Fitting a helical minibinder to a T9SS sorting domain

A strand surface poses a chemical problem: greasy side chains favor burial, while nearby polar groups need hydrogen bonds to replace the water they lose. Here a two-helix, 63-residue binder faces such a surface on a T9SS type A sorting domain-containing protein from Bacteroidota. All structures, and all judgments of whether binding rises, falls or holds, are computed rather than measured.

Target: MINLTISQPRELKVNAGADIITGSGTVSLGNNLQVSGGTPDFSYLWLLNDNTIASDKITEVTHSGKYIIKVIDSRNCSASDTVSVVFTSVREITSKLSCRVFPVPAHNTLFLEVPENELIQSLIILSIDGKKLVSLVPPQTGYLKTFETDISFLPKGFYFLLVLMSGQGCMVSFIKN

Starting binder: MSEEERELIEEYRRTFESMMKTVEEILKERGNEEMIEIAKIMLRAELMEMLEFMREREREREQ

Backbone model:
Amino acid sequence: MINLTISQPRELKVNAGADIITGSGTVSLGNNLQVSGGTPDFSYLWLLNDNTIASDKITEVTHSGKYIIKVIDSRNCSASDTVSVVFTSVREITSKLSCRVFPVPAHNTLFLEVPENELIQSLIILSIDGKKLVSLVPPQTGYLKTFETDISFLPKGFYFLLVLMSGQGCMVSFIKN
Amino acid sequence: MSEEERELIEEYRRTFESMMKTVEEILKERGNEEMIEIAKIMLRAELMEMLEFMREREREREQ
């Protein structure tokens, strides 16, 4: 009599690793990818916002977001996991948002430059200790590139300006003299 | 770690937490909760540089 040991194939499991926060302009995804179980060979599919962005195990990305890795084995079983990528580079963040304030330091007037084709919805001045000090009335006309605001009421010090726009936002610092 | 460095780190932590509480409230009220993590990243970058600048300016005044 033949003894049959029935073993289940190991469940395909994927771990994309820890979320990534980086000061670099690019990050490689997949270096820490852990795949267990399943039946080799494996195929890989990276997705961002429901769009396939790569089919290699390791890929480089330049946008912040939640990336999904889908791993498919030779028997067409699949598993997926997510990894969040956030770029902390000041230059890269400000390049994407293109918000600027000037002059720095400012005396009584602060100018804000925003990206073309963005409507400012909210302008909020925050103190360095995190208090909301004032909500400024944003311009109501179209695509004004430069917005002037009176800051003469502010004591000398360090401040942040939170700018909310129709599809994005920025946070910039300024110095009141 | 020097005492000055420790003080800067502690000030950074307190300021970051206070600022993010306000920013999160604003973003939630505006329906922009998805921006909270990005706002944290932007604040981390801006705040450390600002605090270092404030400390350098203070040292110049004391001389």

Mutations are always in the binder. Each variant is compared with the baseline, the best design so far, which changes only when a variant improves on it.

1. How does binding respond to E to M at position 37, L to M at 47 and R to L at 57? Result: Predicted binding is impaired. On the binder's second helix, L47 lies against target F160 and R57 against target F158, while E37 has no steady partner. The variant yields no reliable pose, so the loss cannot be traced to one mutation.

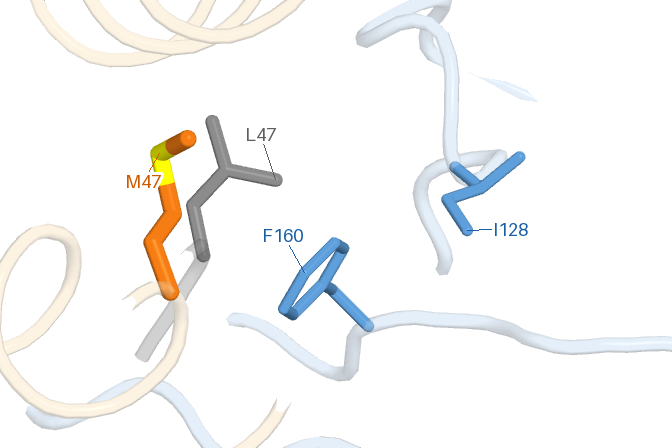
L to M at position 47 near target I128 and F160, with the old side chain gray, the new one orange and target residues blue. In every panel, a dashed line is a polar contact in that particular model; the text goes by what most predictions agree on, which may be fewer bonds.

2. Is a colleague right to expect poorer binding from E to Q at position 46? Result: Yes, it is predicted to be weaker. Binder E46 rests on target F160 and hydrogen-bonds to target S173. Glutamine can also hydrogen-bond, and with the variant's placement uncertain, the contacts do not explain the setback in this baseline.

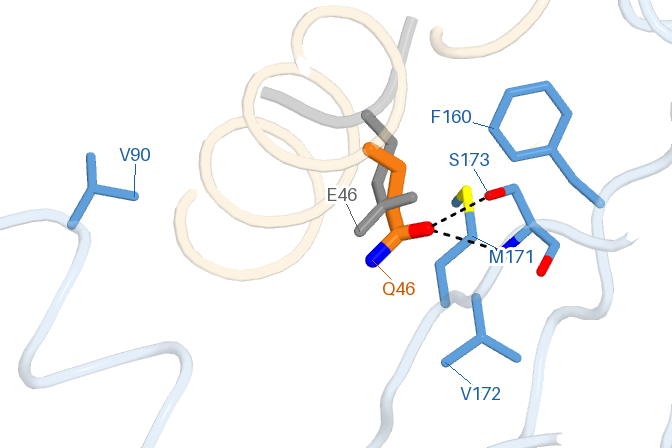
E to Q at position 46, with target F160, M171, V172 and S173.

3. Are E to Y at position 37, E to K at 46 and L to R at 47 harmful or helpful together? Result: Harmful, by prediction, and no trustworthy pose emerges. Long, positively charged side chains replace binder residues that touch target F160. They may suit that aromatic surface poorly, though neither is tested alone.

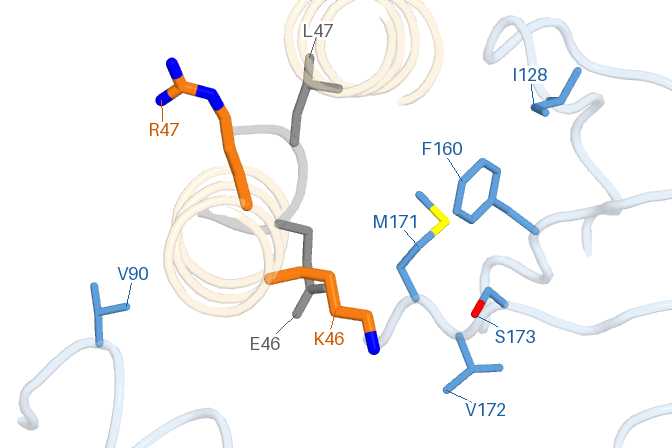
E to K at position 46 and L to R at 47, near target F160 and S173.

4. What follows from L to E at position 27, F to S at 53 and M to E at 54? Result: Modelled binding weakens, with no dependable pose. In the baseline, binder L27 meets target L164, F53 meets target F158 and I175, and M54 meets target I128 and F158. Making all these greasy side chains polar plausibly sacrifices too much packing.

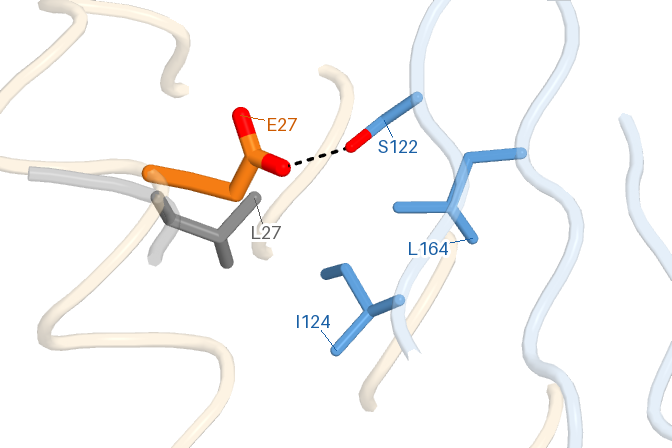
L to E at position 27, with target S122, I124 and L164.

5. Would R to M at position 30, I to E at 41 and L to V at 47 weaken binding, as a colleague suspects? Result: Yes, in the prediction. Binder R30 hydrogen-bonds to target S122, I41 touches target V86 and I93, and L47 touches target F160. The variant cannot be placed with confidence, leaving the responsible mutation unknown.

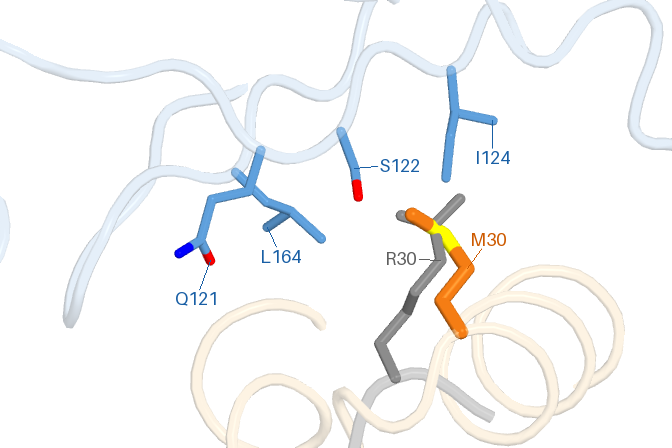
R to M at position 30, with target Q121, S122, I124 and L164.

6. Do M to V at position 19 and I to E at 41 hurt or help? Result: They are predicted to help, and both enter the baseline. On the first helix, the shorter V19 keeps target G130 and F160 but gives up L126 and I128. Binder E41 only grazes the target, and binder E46 and L47 leave target F160. These lost contacts do not explain the gain.

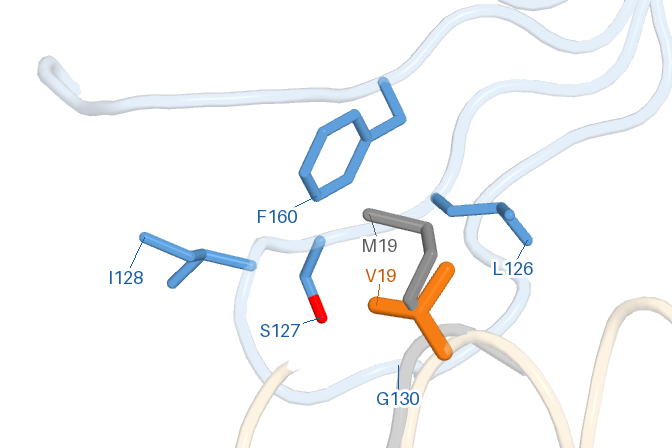
M to V at position 19 near target L126, I128, G130 and F160, with the old binder laid onto the new pose.

7. What is the effect of Y to F at position 12, A to L at 45 and E to T at 46? Result: Predicted binding falls sharply, and the pose is unresolved. Binder Y12 touches target V86, A45 sits against target V90, and E46 bonds to target S173. Leucine may crowd its spot, or threonine may be too short to keep that bond.

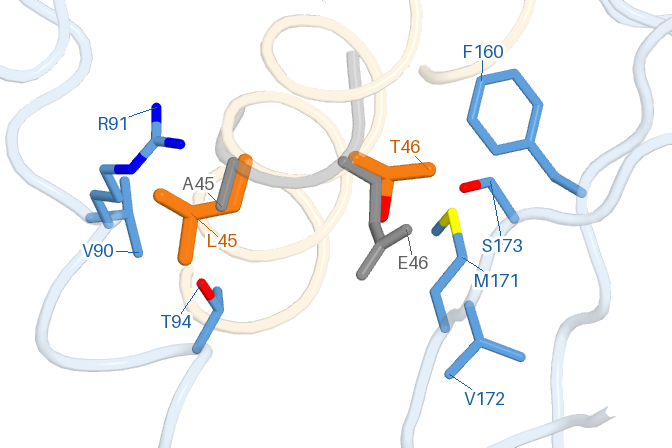
E to T at position 46 and A to L at 45 near target V90 and S173, with the variant laid onto the earlier pose.

8. A colleague expects poorer binding from N to R at position 32 with E to Q at 52; is that so? Result: No, predicted binding strengthens, and both are kept. In the binder's loop, N32 has no steady partner, whereas R32 hydrogen-bonds to the backbone of target M165 and Q168. Arginine's reach and hydrogen-bond donors probably help, but the pose also shifts, and position 52, though making no steady contact, may contribute.

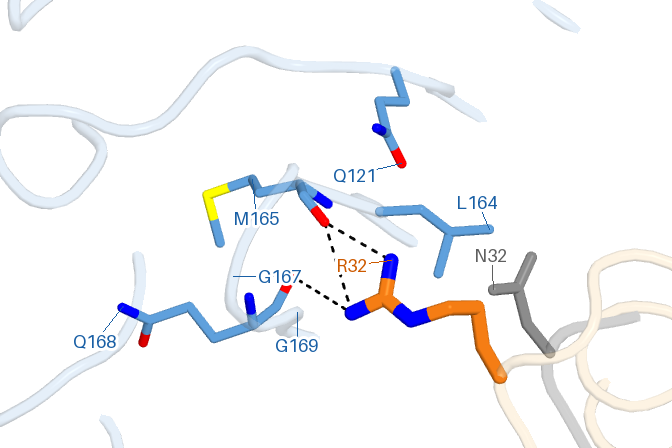
N to R at position 32, with target Q121, M165 and Q168.

9. Is M to A at position 42 harmful or helpful? Result: Neither; predicted binding is about the same, so methionine stays. Binder M42 covers target I93, C170 and M171, while alanine retains only M171 in a shifted pose. A long side chain appears dispensable here.

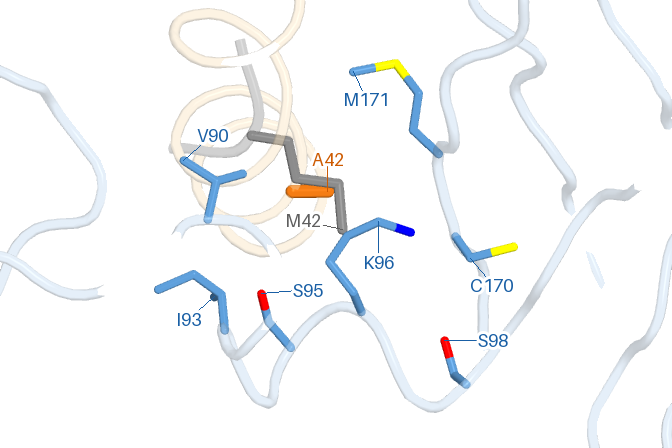
M to A at position 42, with target I93, C170 and M171.

10. How does the binder fare with M to F at position 1, L to K at 43 and M to V at 54? Result: Computed binding is far weaker, without a credible pose. Binder M1 has no steady contact, but L43 nestles against target F160 and M171, where a charge would probably be costly to bury. Valine may also fall short of M54's partners, target I128 and F158.

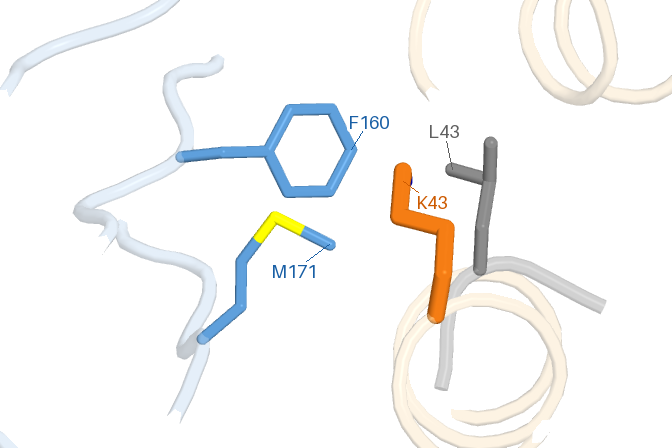
L to K at position 43, with target F160 and M171.

11. Does E to Q at position 46 weaken the present baseline, as a colleague supposes? Result: No, predicted binding improves, and Q46 is carried forward. It keeps the hydrogen bond to target S173, adds bonds to the backbone of target M171 and S173, and lies against target V172. An amide both donates and accepts hydrogen bonds, which suits an exposed strand backbone. The same mutation loses in variant 2, so its value apparently depends on the surrounding design.

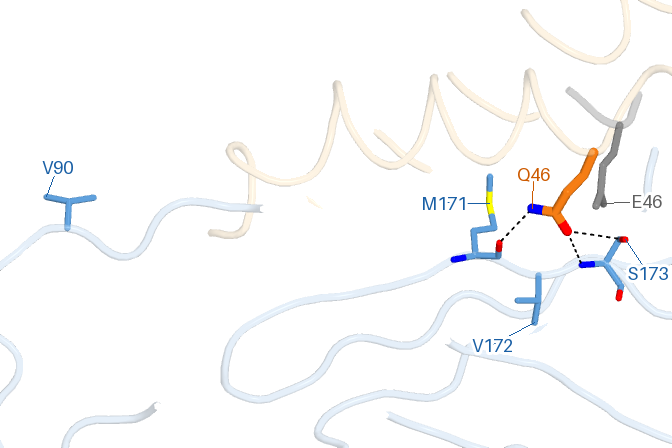
E to Q at position 46, with target M171, V172 and S173.

12. Do T to S at position 22 and L to K at 43 harm or help the complex? Result: They do great harm in the prediction, leaving no settled pose. Binder T22 bonds to the backbone of target G130 and touches target L126 and K132; serine keeps the hydroxyl but lacks the methyl. Lysine at 43 recurs from variant 10, adding to the suspicion that target F160 and M171 need a nonpolar partner.

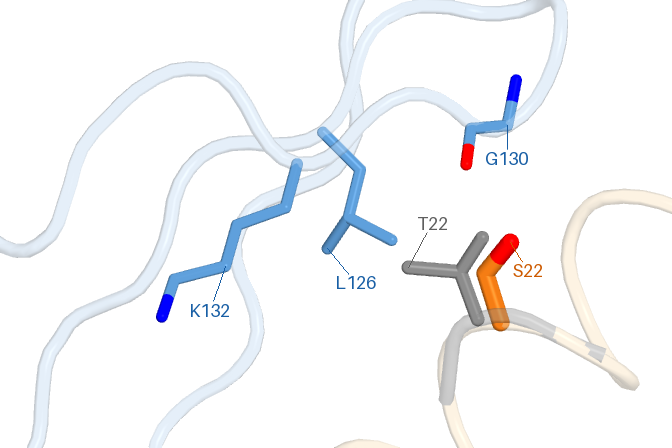
T to S at position 22 near target L126, G130 and K132, with the variant laid onto the earlier pose.

13. What comes of L to E at position 27, M to Y at 54 and R to V at 57? Result: Predicted binding drops steeply, and no pose is convincing. Glutamate would put a charge by target L164, tyrosine may fit poorly against target I128 and F158, and valine cannot keep binder R57's hydrogen bond to target N177. Any of these could matter.

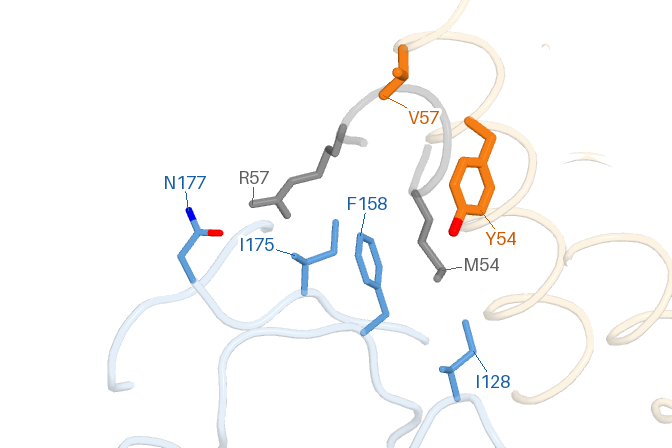
M to Y at position 54 and R to V at 57 near target I128, F158 and N177, with the variant laid onto the earlier pose.

14. Is a colleague justified in doubting L to N at position 27 with R to L at 30? Result: Yes, modelled binding is much poorer, and the placement is uncertain. Binder L27 and R30 both lean on target L164, and R30 bonds to target S122. Every polar replacement at 27 comes in a losing variant, suggesting a need for a hydrophobe, although none is tested alone.

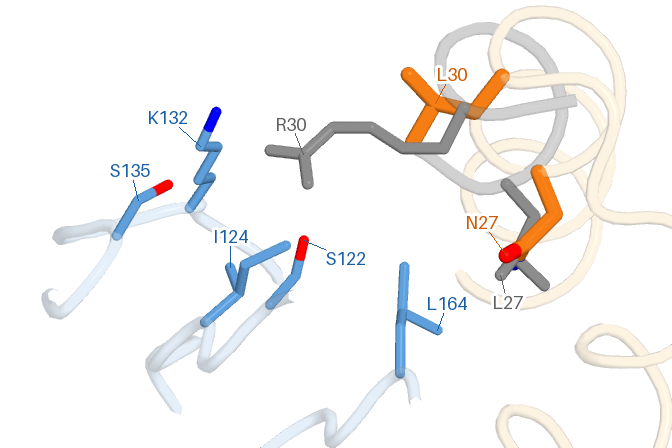
R to L at position 30 and L to N at 27 near target S122 and L164, with the variant laid onto the earlier pose.

15. Are A to S at position 39 and F to Y at 53 damaging or useful? Result: Roughly neutral by prediction, and neither is kept. Like alanine, binder S39 only brushes the target, and Y53 preserves the ring contact with target F158 and I175. Binder R57 loses its bond to target N177 at little apparent cost.

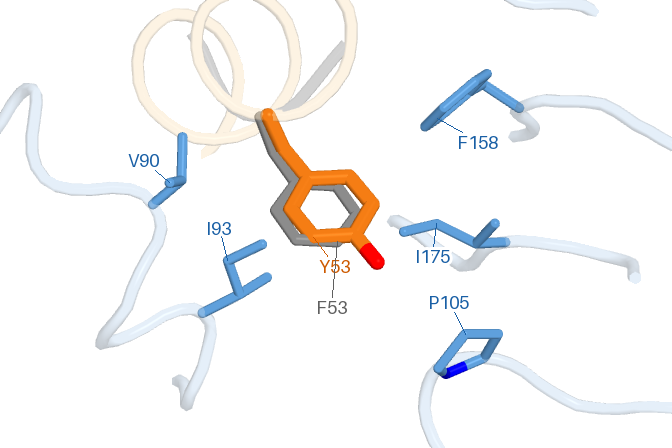
F to Y at position 53 near target F158 and I175, with the old binder laid onto the new pose.

16. How do I to D at position 38, A to I at 39 and F to T at 53 affect binding? Result: Predicted binding improves, and all three join the baseline. Where binder A39 skims target M171, I39 fits against target L162, G169, C170 and M171. Binder T53 keeps target F158 but loses I175, and position 38 has no steady contact before or after. Filling space at 39 is a plausible cause, though not isolated. Contacts also change elsewhere, with binder V19 gaining target M171 and binder S18 losing its bond to target D129.

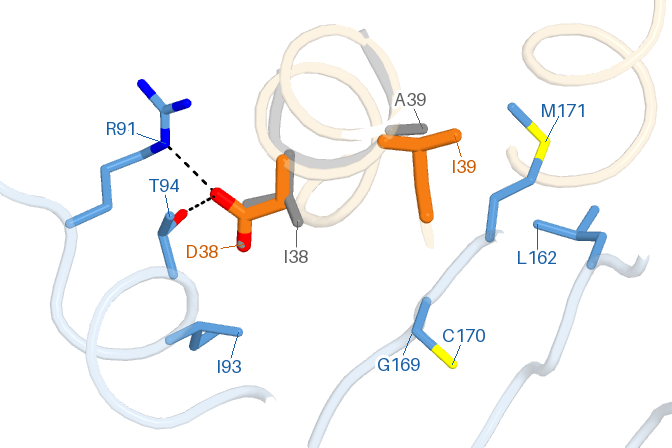
A to I at position 39 and I to D at 38 near target L162, G169, C170 and M171, with the old binder laid onto the new pose.

17. Will E to T at position 11, R to M at 30 and G to N at 31 bind more poorly, as a colleague thinks? Result: No, predicted binding is comparable, and the baseline stands. Binder M30 trades arginine's hydrogen bond to target S122 for packing against target S122 and L164, and removes a positive charge near target K132. These effects may cancel. Positions 11 and 31 make no steady contact.

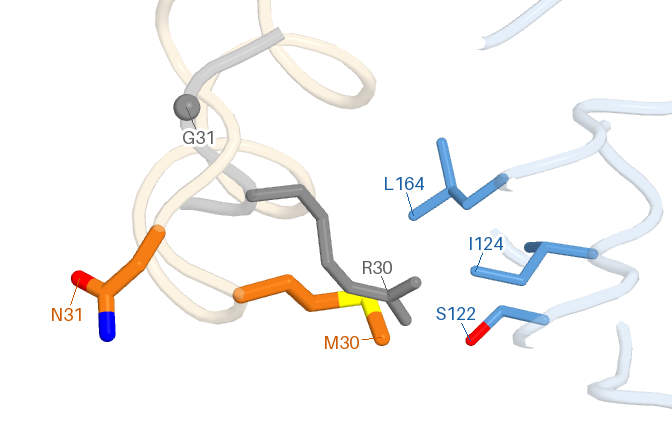
R to M at position 30 and G to N at 31, with target S122, I124 and L164.

18. Do E to R at position 17 and S to A at 18 hinder or help? Result: Neither, by prediction, so they are not adopted. Position 17 has no steady partner with either charge, and both residues at 18 merely graze target D129 and G130, consistent with a tolerant rim.

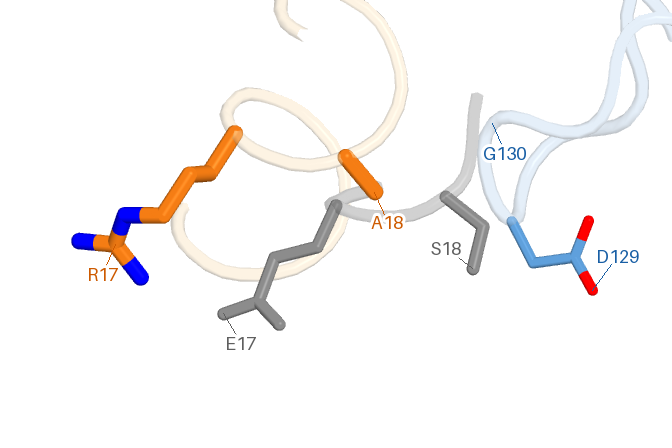
S to A at position 18 and E to R at 17, with target D129 and G130.

19. What does M to L at position 35 do to binding? Result: Computed binding is essentially unchanged, and M35 stays. Either hydrophobe rests on target Q168 and G169. Binder R30 gains contact with target L164, while binder R32 loses its bond to the backbone of target S166.

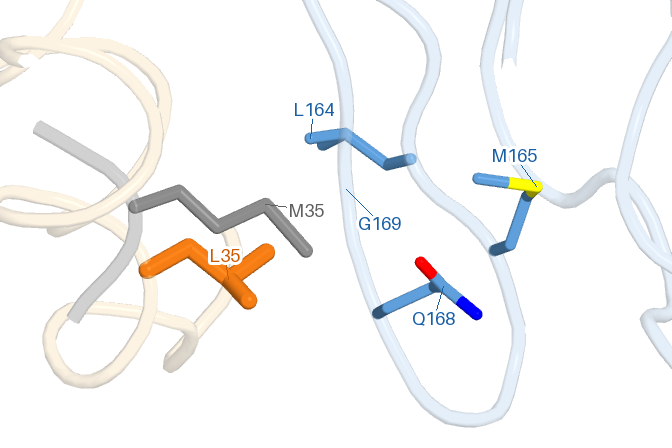
M to L at position 35, with target L164, Q168 and G169.

The best design overall is variant 16, which carries the mutations from variants 6, 8, 11 and 16. It is predicted to bind far better than the start, with a confidently modelled interface.

Final binder: MSEEERELIEEYRRTFESVMKTVEEILKERGREEMIEDIKEMLRAQLMEMLQTMREREREREQ

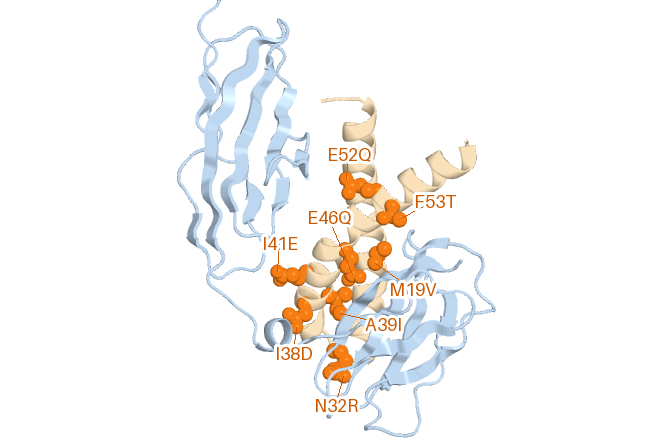
The final complex, with the target pale blue, the binder pale orange and side chains that differ from the start as orange spheres.

What does this target want from a binder? The predictions favor a hydrophobic face across its strands: binder V19 and L43 on target F160 and M171; V23, I26 and the bulky I39 around target L162; L27 on target L164; and M50 and M54 on target I128 and F158.

Around that face they favor polar groups that reach the target's backbone: binder T22 to target G130, a long donor such as R32 to target M165 and S166, and the amide of Q46 to target M171 and S173, provided the surrounding design suits it. Positions 17, 18, 30, 35, 42 and 53 tolerate the alternatives seen in neutral variants.

The predictions discourage lysine at 43, polar residues at 27, and replacing M54 or L47, though these warnings all rest on combined mutations.